Side-chain swaps in a nanobody against a rosid ADP-ribosyl cyclase

The target is an ADP-ribosyl cyclase/cyclic ADP-ribose hydrolase from rosids, or possibly one domain of it.

Target sequence: MASTSAQMASNSSPFDLGWTYDVFLSFRGEDTRYNFIDHLYNALVGKGIITFRDDQLMRGEKIVPELLNAIEKSRSSIVVFSKTYAHSRSCLDELAKIIECSQKYGQIVLPIFYHVDPSDVRKQTGRFGEAFTRYEENWKNKVQSWREALTEAGNLSGWHVKVG

Starting nanobody sequence: QVQLQESGGGLVQPGGSLRLSCAASGFTESVNYYSWVRQAPGEGREWVSSIKLETDKSWYADSVKGRFTIARDNVKNTLYLLMDSLKSDDTAVYYCAKNVKLSPIRSERYWGQGTQVTVSS

This is the structural model for those sequences.
């Protein structure tokens, strides 16, 4: 017997048994659900890439422990930045967790700038700046972490889906 | 083949210092991160510190910030955790880990076997 299951279960690595997904998809369903994200998801699954796709419609904007655990158990996250991504507090909470996992554990973060300028993400300007007008009044305790996450993600090498 | 070997653990009194070492073999340019993670008896795993190779940028858990320092010796290909002002709460097995990036969306994480640190009066 190769002892693979016993060795993998015994003490060879405290985190090897933890990942469940190759990719966690973070996206704004309102912007992307019936077109880009469906095609991306199908392409990933078609290549045998185990992909978590959170159908946020059932949970709304609430971040649940199972979602945070899925992010932690993913080798990488693909973050699809779209025009109203930052208008979702759930998306921003996901992003903050994704960046935290990247910093703590080195998990890969791959941004896709879907019809948005990466500089608007990085600087929280344009559509990304609009979202923070309300947050400064009602979510002061999270604004710094959300802005830092956007800045970090906007500085990463990623892919662009260009407008025209 | 990537292997990690920790050393430097032991018994120390509160307020004391230790230096943990992690010797890495099989290093490649695709390695993104090294990190230290600890596990106390009966508790879950706790991230301690990380360093990103390309930038030498480092991060620390709040519980160790200001007391612990992660450092790297490129000549010896060795990662260090310098621990000062140790407390009983720091008692744990300390694991070294590294991530090797295989593709834009794929990496593998490799772990050492751990070294015991015990802080006891």
């Amino acid at each position: 017997m190769a002892s693979t299951s016993a060795q993998m279960a015994s003490n060879s690595s405290p985190f090897d048994l933890g990942w469940t997904y190759d990719v966690f998809l973070s996206f704004r369903g309102e912007d992307t659900r019936y077109n880009f994200i469906d095609h991306l998801y199908n392409a990933l699954v078609g290549k045998g890439i185990i992909t978590f796709r959170d159908d946020q419609l059932m949970r709304g904007e609430k971040i649940v422990p199972e979602l945070l655990n899925a992010i932690e158990k993913s080798r990488s996250s693909i973050v699809v930045f779209s025009k109203t991504y930052a208008h979702s507090r759930s998306c921003l909470d996901e992003l903050a967790k994704i960046i935290e996992c990247s910093q703590k554990y080195g998990q890969i973060v791959l941004p896709i700038f879907y019809h948005v300028d990466p500089s608007d993400v990085r600087k929280q300007t344009g559509r990304f700046g609009e979202a923070f007008t309300r947050y400064e009044e009602n979510w002061k305790n999270k604004v710094q972490s959300w802005r830092e996450a956007l800045t970090e993600a906007g500085n990463l090498s990623g892919w662009h889906v260009k407008v025209g | 083949q990537v292997q990690l070997q920790e050393s430097g653990g032991g018994l120390v009194q509160p307020g004391g210092s230790l230096r943990l070492s992690c010797a890495a073999s099989g290093f490649t340019e695709s390695v993104n991160y090294y990190s230290w993670v600890r596990q106390a008896p009966g508790e879950g795993r706790e991230w301690v510190s990380s360093i990103k190779l390309e930038t030498d940028k480092s991060w620390y858990a709040d519980s160790v910030k200001g007391r612990f320092t992660i450092a790297r010796d490129n000549v010896k290909n060795t990662l260090y955790l310098l621990m000062d002002s140790l407390k009983s709460d720091d008692t744990a097995v300390y694991y070294c880990a590294k991530n090797v990036k295989l593709s834009p969306i794929r990496s593998e994480r490799y772990w050492g076997q751990g070294t015991q640190v015990t802080v006891s009066s």

All structures and effects on binding described here are computed predictions, not measurements.

The first step is E108V, in the binder's CDR3 loop, where Glu108 forms a salt bridge with the target's Arg75. Predicted affinity is much lower, and the variant cannot be placed reliably on the target. Valine is short and uncharged, so the likely cost is the loss of a negative partner for the arginine. The starting design is kept.

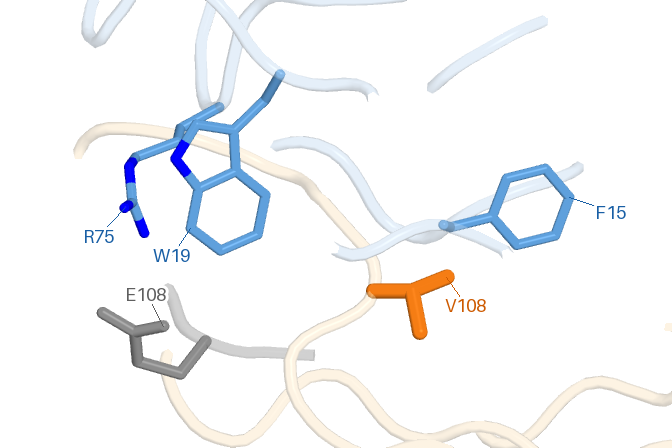
E108V laid onto the earlier design's pose, with the old side chain in gray, the new one in orange and target residues Phe15, Trp19 and Arg75 in blue. These views use one predicted model apiece and draw its polar contacts as dashes; some don't hold up in repeat predictions, and the text doesn't count them.

Next door, R109Y replaces a binder arginine that lies against the target's Tyr105 and hydrogen-bonds to its backbone. This swap gives a far lower predicted affinity, so Arg109 stays. No dependable model of the complex emerges, but a rigid, neutral ring is plausibly a poor substitute for a long, flexible, charged side chain.

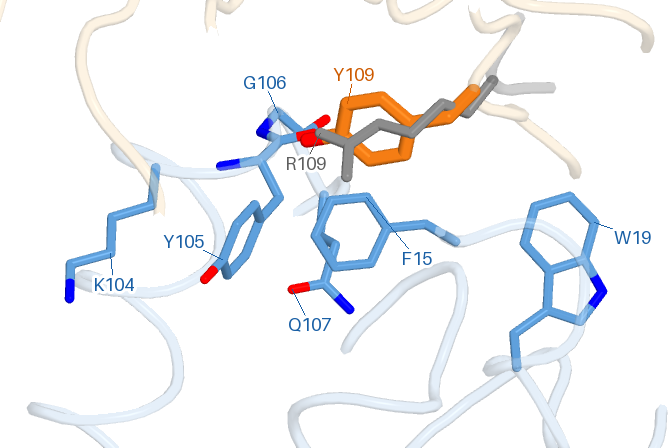
R109Y superimposed on the earlier pose, near target residues Trp19, Lys104 and Tyr105.

The swap N99D alters a CDR3 asparagine that hydrogen-bonds to the target backbone at Tyr105 and Gly106. Predicted affinity falls sharply, and the swap is dropped. The variant has no well-defined position on the target. Aspartate has nearly the shape of asparagine, but its charged side chain cannot donate a hydrogen bond, which would suit it badly to facing backbone carbonyls.

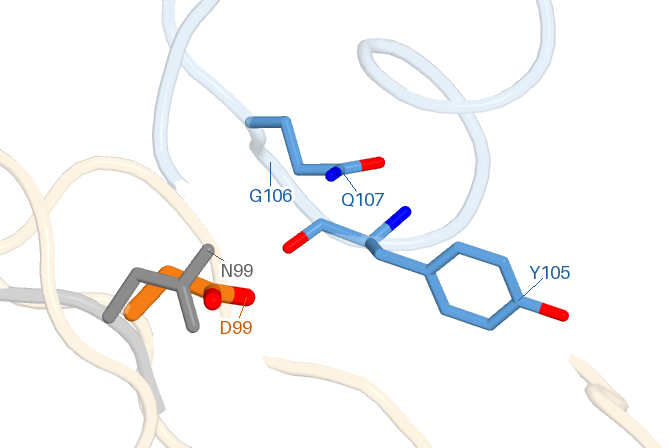
N99D on the earlier pose, with target residues Tyr105, Gly106 and Gln107.

In CDR2, W59R exchanges a tryptophan that rests on Gln103, in a target helix. The result is a much lower predicted affinity, with no trustworthy arrangement of the two proteins. The swap removes a broad aromatic face and adds a positive charge, and either could contribute. The binder keeps Trp59.

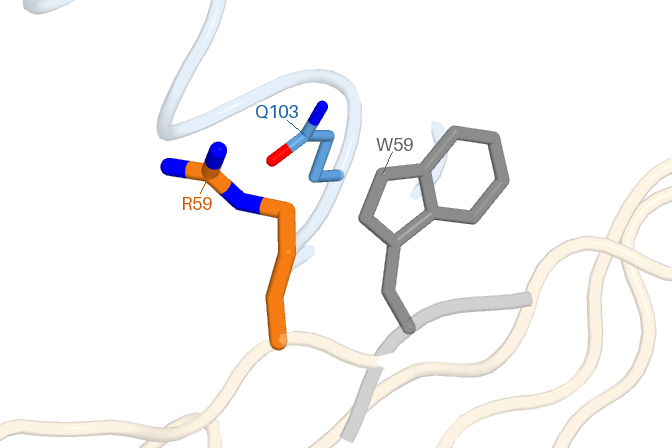
W59R beside the target's Gln103.

The next step, P104L, concerns a CDR3 proline that only grazes the target's Ile108. Predicted affinity is higher, and this variant becomes the best design so far. The new leucine packs against Trp159 on a target strand. A longer aliphatic side chain probably reaches hydrophobic surface that proline cannot, and freeing the backbone from the proline ring may also help. Leu104 is carried forward.

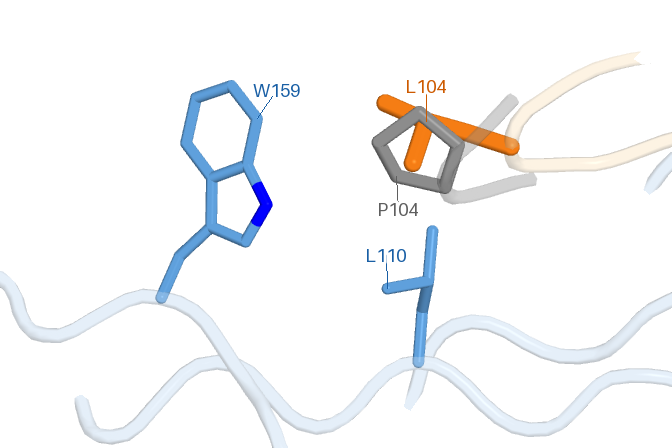
P104L with target residues Leu110 and Trp159.

In CDR1, N32P replaces an asparagine that has no consistent contact with the target. The variant's predicted affinity is far lower than that of the best design so far, and its placement is uncertain. No lost contact explains this. Proline restricts the backbone and lacks an amide hydrogen, so it may distort the loop. Asn32 is retained.

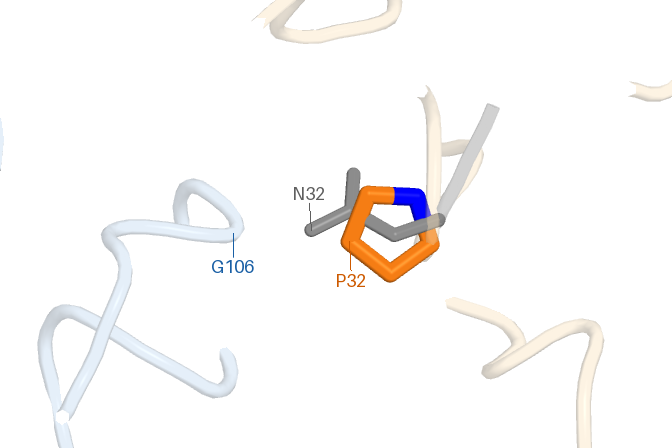
N32P overlaid on the earlier pose, next to the target's Gly106.

The swap K57H acts on a CDR2 lysine that, in the best design so far, forms a salt bridge with Glu152 on a target helix. Predicted affinity drops steeply, and Lys57 stays. Histidine makes no lasting contact with the target, presumably because it is too short, and too seldom charged at neutral pH, to pair with the glutamate.

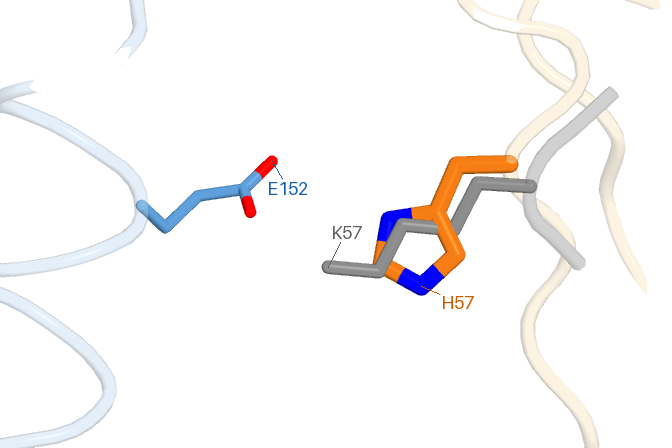
K57H with the target's Glu152.

With E108M, the binder glutamate that pairs with the target's Arg75 becomes a methionine. Predicted affinity is much lower, no clear binding mode is found, and Glu108 is kept. Methionine has the reach and flexibility that valine lacks, yet both fare badly. Taken together, they suggest that the negative charge is what counts here.

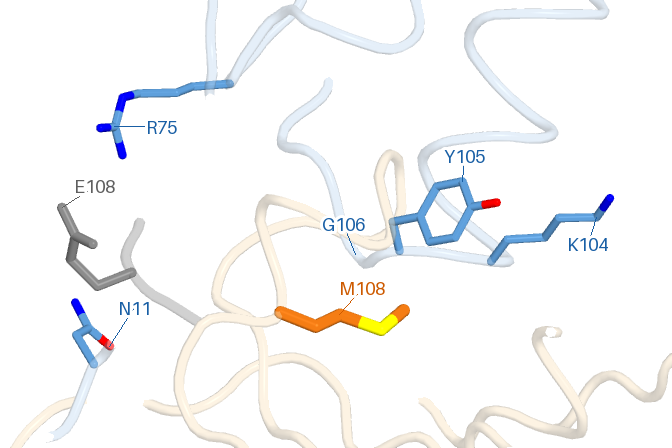
E108M placed on the earlier pose, among target residues including Asn11, Arg75 and Tyr105.

The swap F27Y adds a hydroxyl to a CDR1 phenylalanine that does not steadily touch the target. Predicted affinity is essentially unchanged. The modelled binder shifts on the target, but the tyrosine finds no regular partner either. A similar ring outside the contact surface seems to be tolerated, and with nothing gained, Phe27 remains.

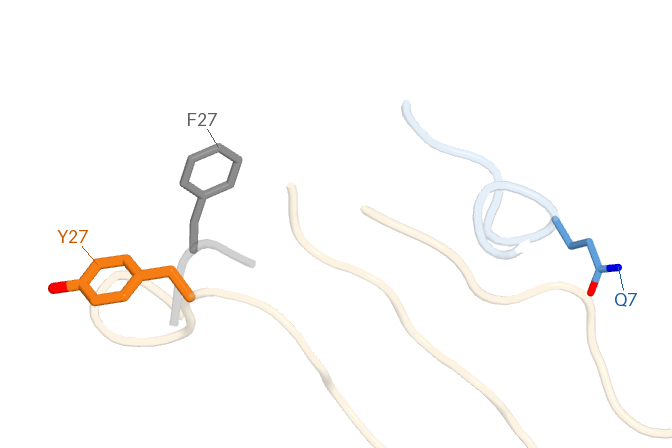
F27Y with the target's Gln7.

At the end of CDR3, Y110N replaces a tyrosine that also lacks a stable target contact. Predicted affinity comes out lower, so the swap is set aside. Asparagine is no more engaged than tyrosine, and the contacts therefore offer no explanation. One possibility is that the ring supports the shape of the loop from within the nanobody.

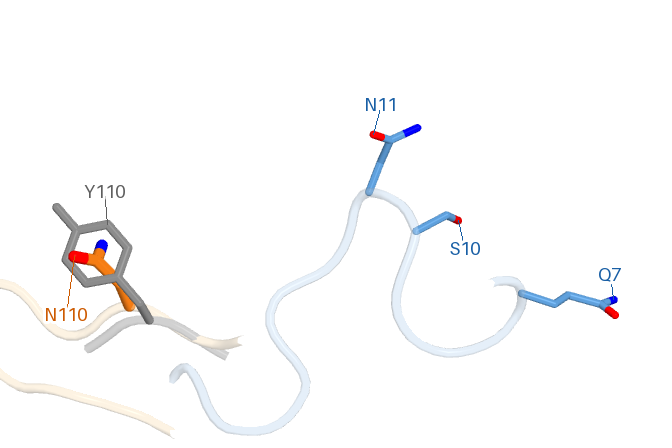
Y110N with target residues Gln7, Ser10 and Asn11.

The step W59A trims the binder tryptophan lying on the target's Gln103 to a methyl group. This lowers predicted affinity, and Trp59 is kept. Alanine loses touch with the target, and a new hydrogen bond from the binder's Lys52 to the target's Ser102 evidently does not compensate. Both swaps at this position point to useful packing by the ring. The larger penalty with arginine may reflect its charge, although the two were made in different backgrounds.

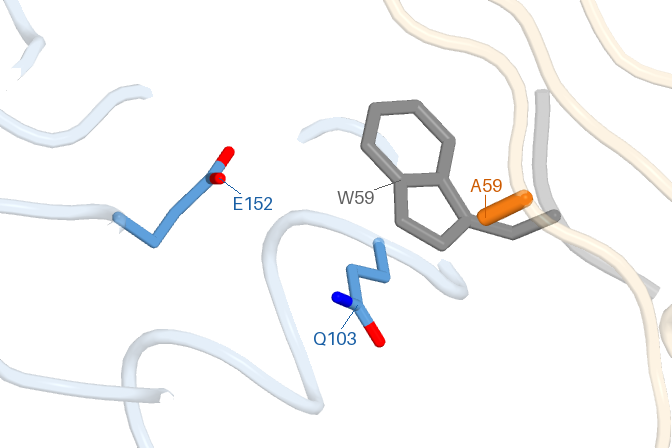
W59A with target residues Gln103 and Glu152.

Back in CDR3, S107W changes a serine whose backbone hydrogen-bonds to the target's Arg75. Predicted affinity is far lower, and the complex cannot be modelled with any certainty. A backbone bond needs no particular side chain, but it does need a close approach, which the bulk of tryptophan may prevent. Ser107 stays.

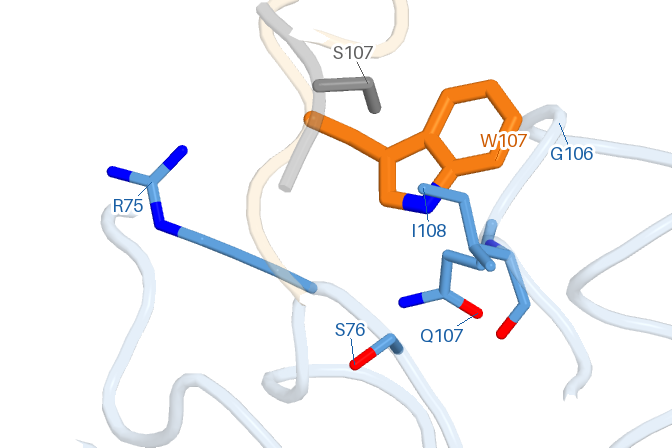
S107W set on the earlier pose, near target residues Arg75, Ser76, Gln107 and Ile108.

The swap Y33L replaces a CDR1 tyrosine that sits against the target's Gln103 and Gly106. Predicted affinity rises, making this variant, P104L/Y33L, the best design so far. Leucine keeps those contacts and also touches the target's Tyr105. Around it, the binder's Asn32 and Ser35 gain hydrogen bonds to the target backbone at Gly106 and Lys104, respectively. The binder's Trp47 regains the packing on target Tyr105 that it had in the starting design, while the binder's Asn99 loses its bond to that residue's backbone. The smaller side chain probably lets the neighboring binder surface settle more closely around the end of this target helix.

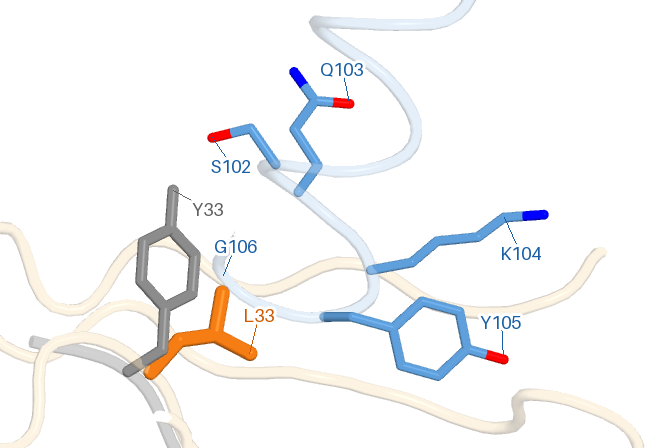
Y33L with the target stretch from Ser102 to Gly106.

Next, R109S shortens the binder's Arg109, which now leans on the target's Trp19. Predicted affinity is lower, and the arginine is retained. Serine only brushes the target's Tyr105, the binder shifts, and its Asn99 loses the hydrogen bond to the backbone of target Gly106. Since neither serine nor tyrosine replaces it well, arginine may be useful for its flexible reach or its charge, even though its partner varies between designs.

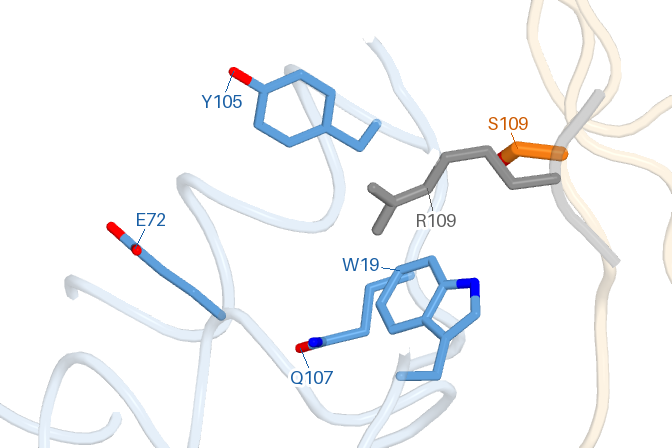
R109S with target residues Trp19, Glu72, Tyr105 and Gln107.

The swap I105S alters a CDR3 isoleucine that nestles against the target's Val23, Ile49 and Leu110 while its backbone hydrogen-bonds to the target's Ser76. A much lower predicted affinity follows, so Ile105 stays. Serine makes only glancing contact with target residues Asp22, Val23, Arg75 and Ser76. The binder moves, and its Leu104 comes away from the target's Trp159. A small polar group cannot cover this hydrophobic patch, and the isoleucine probably also anchors the neighboring part of the loop.

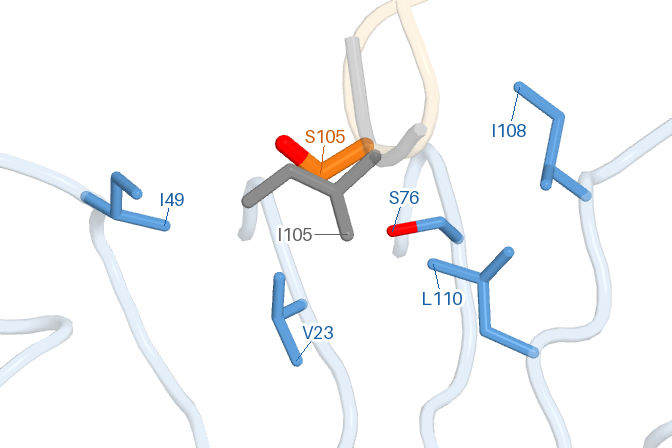
I105S with target residues Val23, Ile49, Ser76, Ile108 and Leu110.

In L104I, the binder leucine that now contacts the target's Leu110 and Trp159 is exchanged for its isomer. Predicted affinity is about the same, and Leu104 is kept. Isoleucine still packs against Trp159, though no longer against Leu110. This suggests that reaching the tryptophan with an aliphatic group matters more than where the side chain branches.

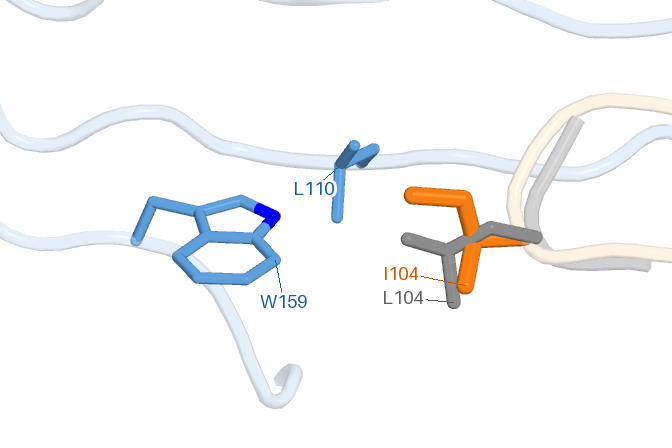
L104I with target residues Leu110 and Trp159.

The best design overall is Y33L/P104L. Its predicted affinity is much higher than that of the starting design, and its interface is modelled with moderate confidence.

Final sequence: QVQLQESGGGLVQPGGSLRLSCAASGFTESVNLYSWVRQAPGEGREWVSSIKLETDKSWYADSVKGRFTIARDNVKNTLYLLMDSLKSDDTAVYYCAKNVKLSLIRSERYWGQGTQVTVSS

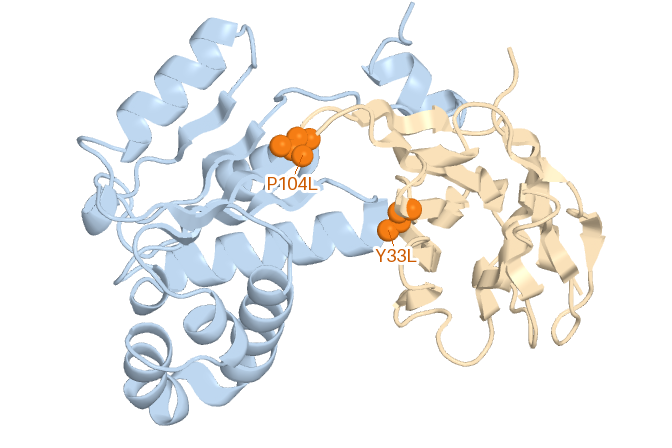
The whole final complex, with the target in pale blue, the binder in pale orange and the side chains changed by Y33L/P104L as orange spheres.

Against this target, the predictions favor a CDR3 that combines hydrophobic packing with a charge pair. Binder position 105 calls for a hydrophobic side chain such as isoleucine to cover the target's Val23, Ile49 and Leu110, and position 104 for leucine or isoleucine to reach the target's Trp159. The target's Arg75 is best met by glutamate at binder position 108 and by the backbone of a small residue at 107. Arginine is the best of the residues tried at 109.

The predictions also favor a close fit around the target stretch from Gln103 to Gly106. The binder's Leu33 and Trp59 supply packing there, while its Asn32, Ser35, Trp47, Ser50 and Asn99 hydrogen-bond to the target backbone. Lysine is preferred to histidine at binder position 57, although its salt bridge to the target's Glu152 is not among the final model's contacts. The framework residues Val37, Tyr95 and Trp111 cover the target's Phe15, but no swap tests their importance.

The changes predicted to weaken binding are removing the charge at binder position 108, adding a negative one at 99, making 105 small and polar, crowding 107 and giving up the ring at 59. Proline at 32 and asparagine at 110 are disfavored too, so a residue with no steady target contact is not necessarily free to change.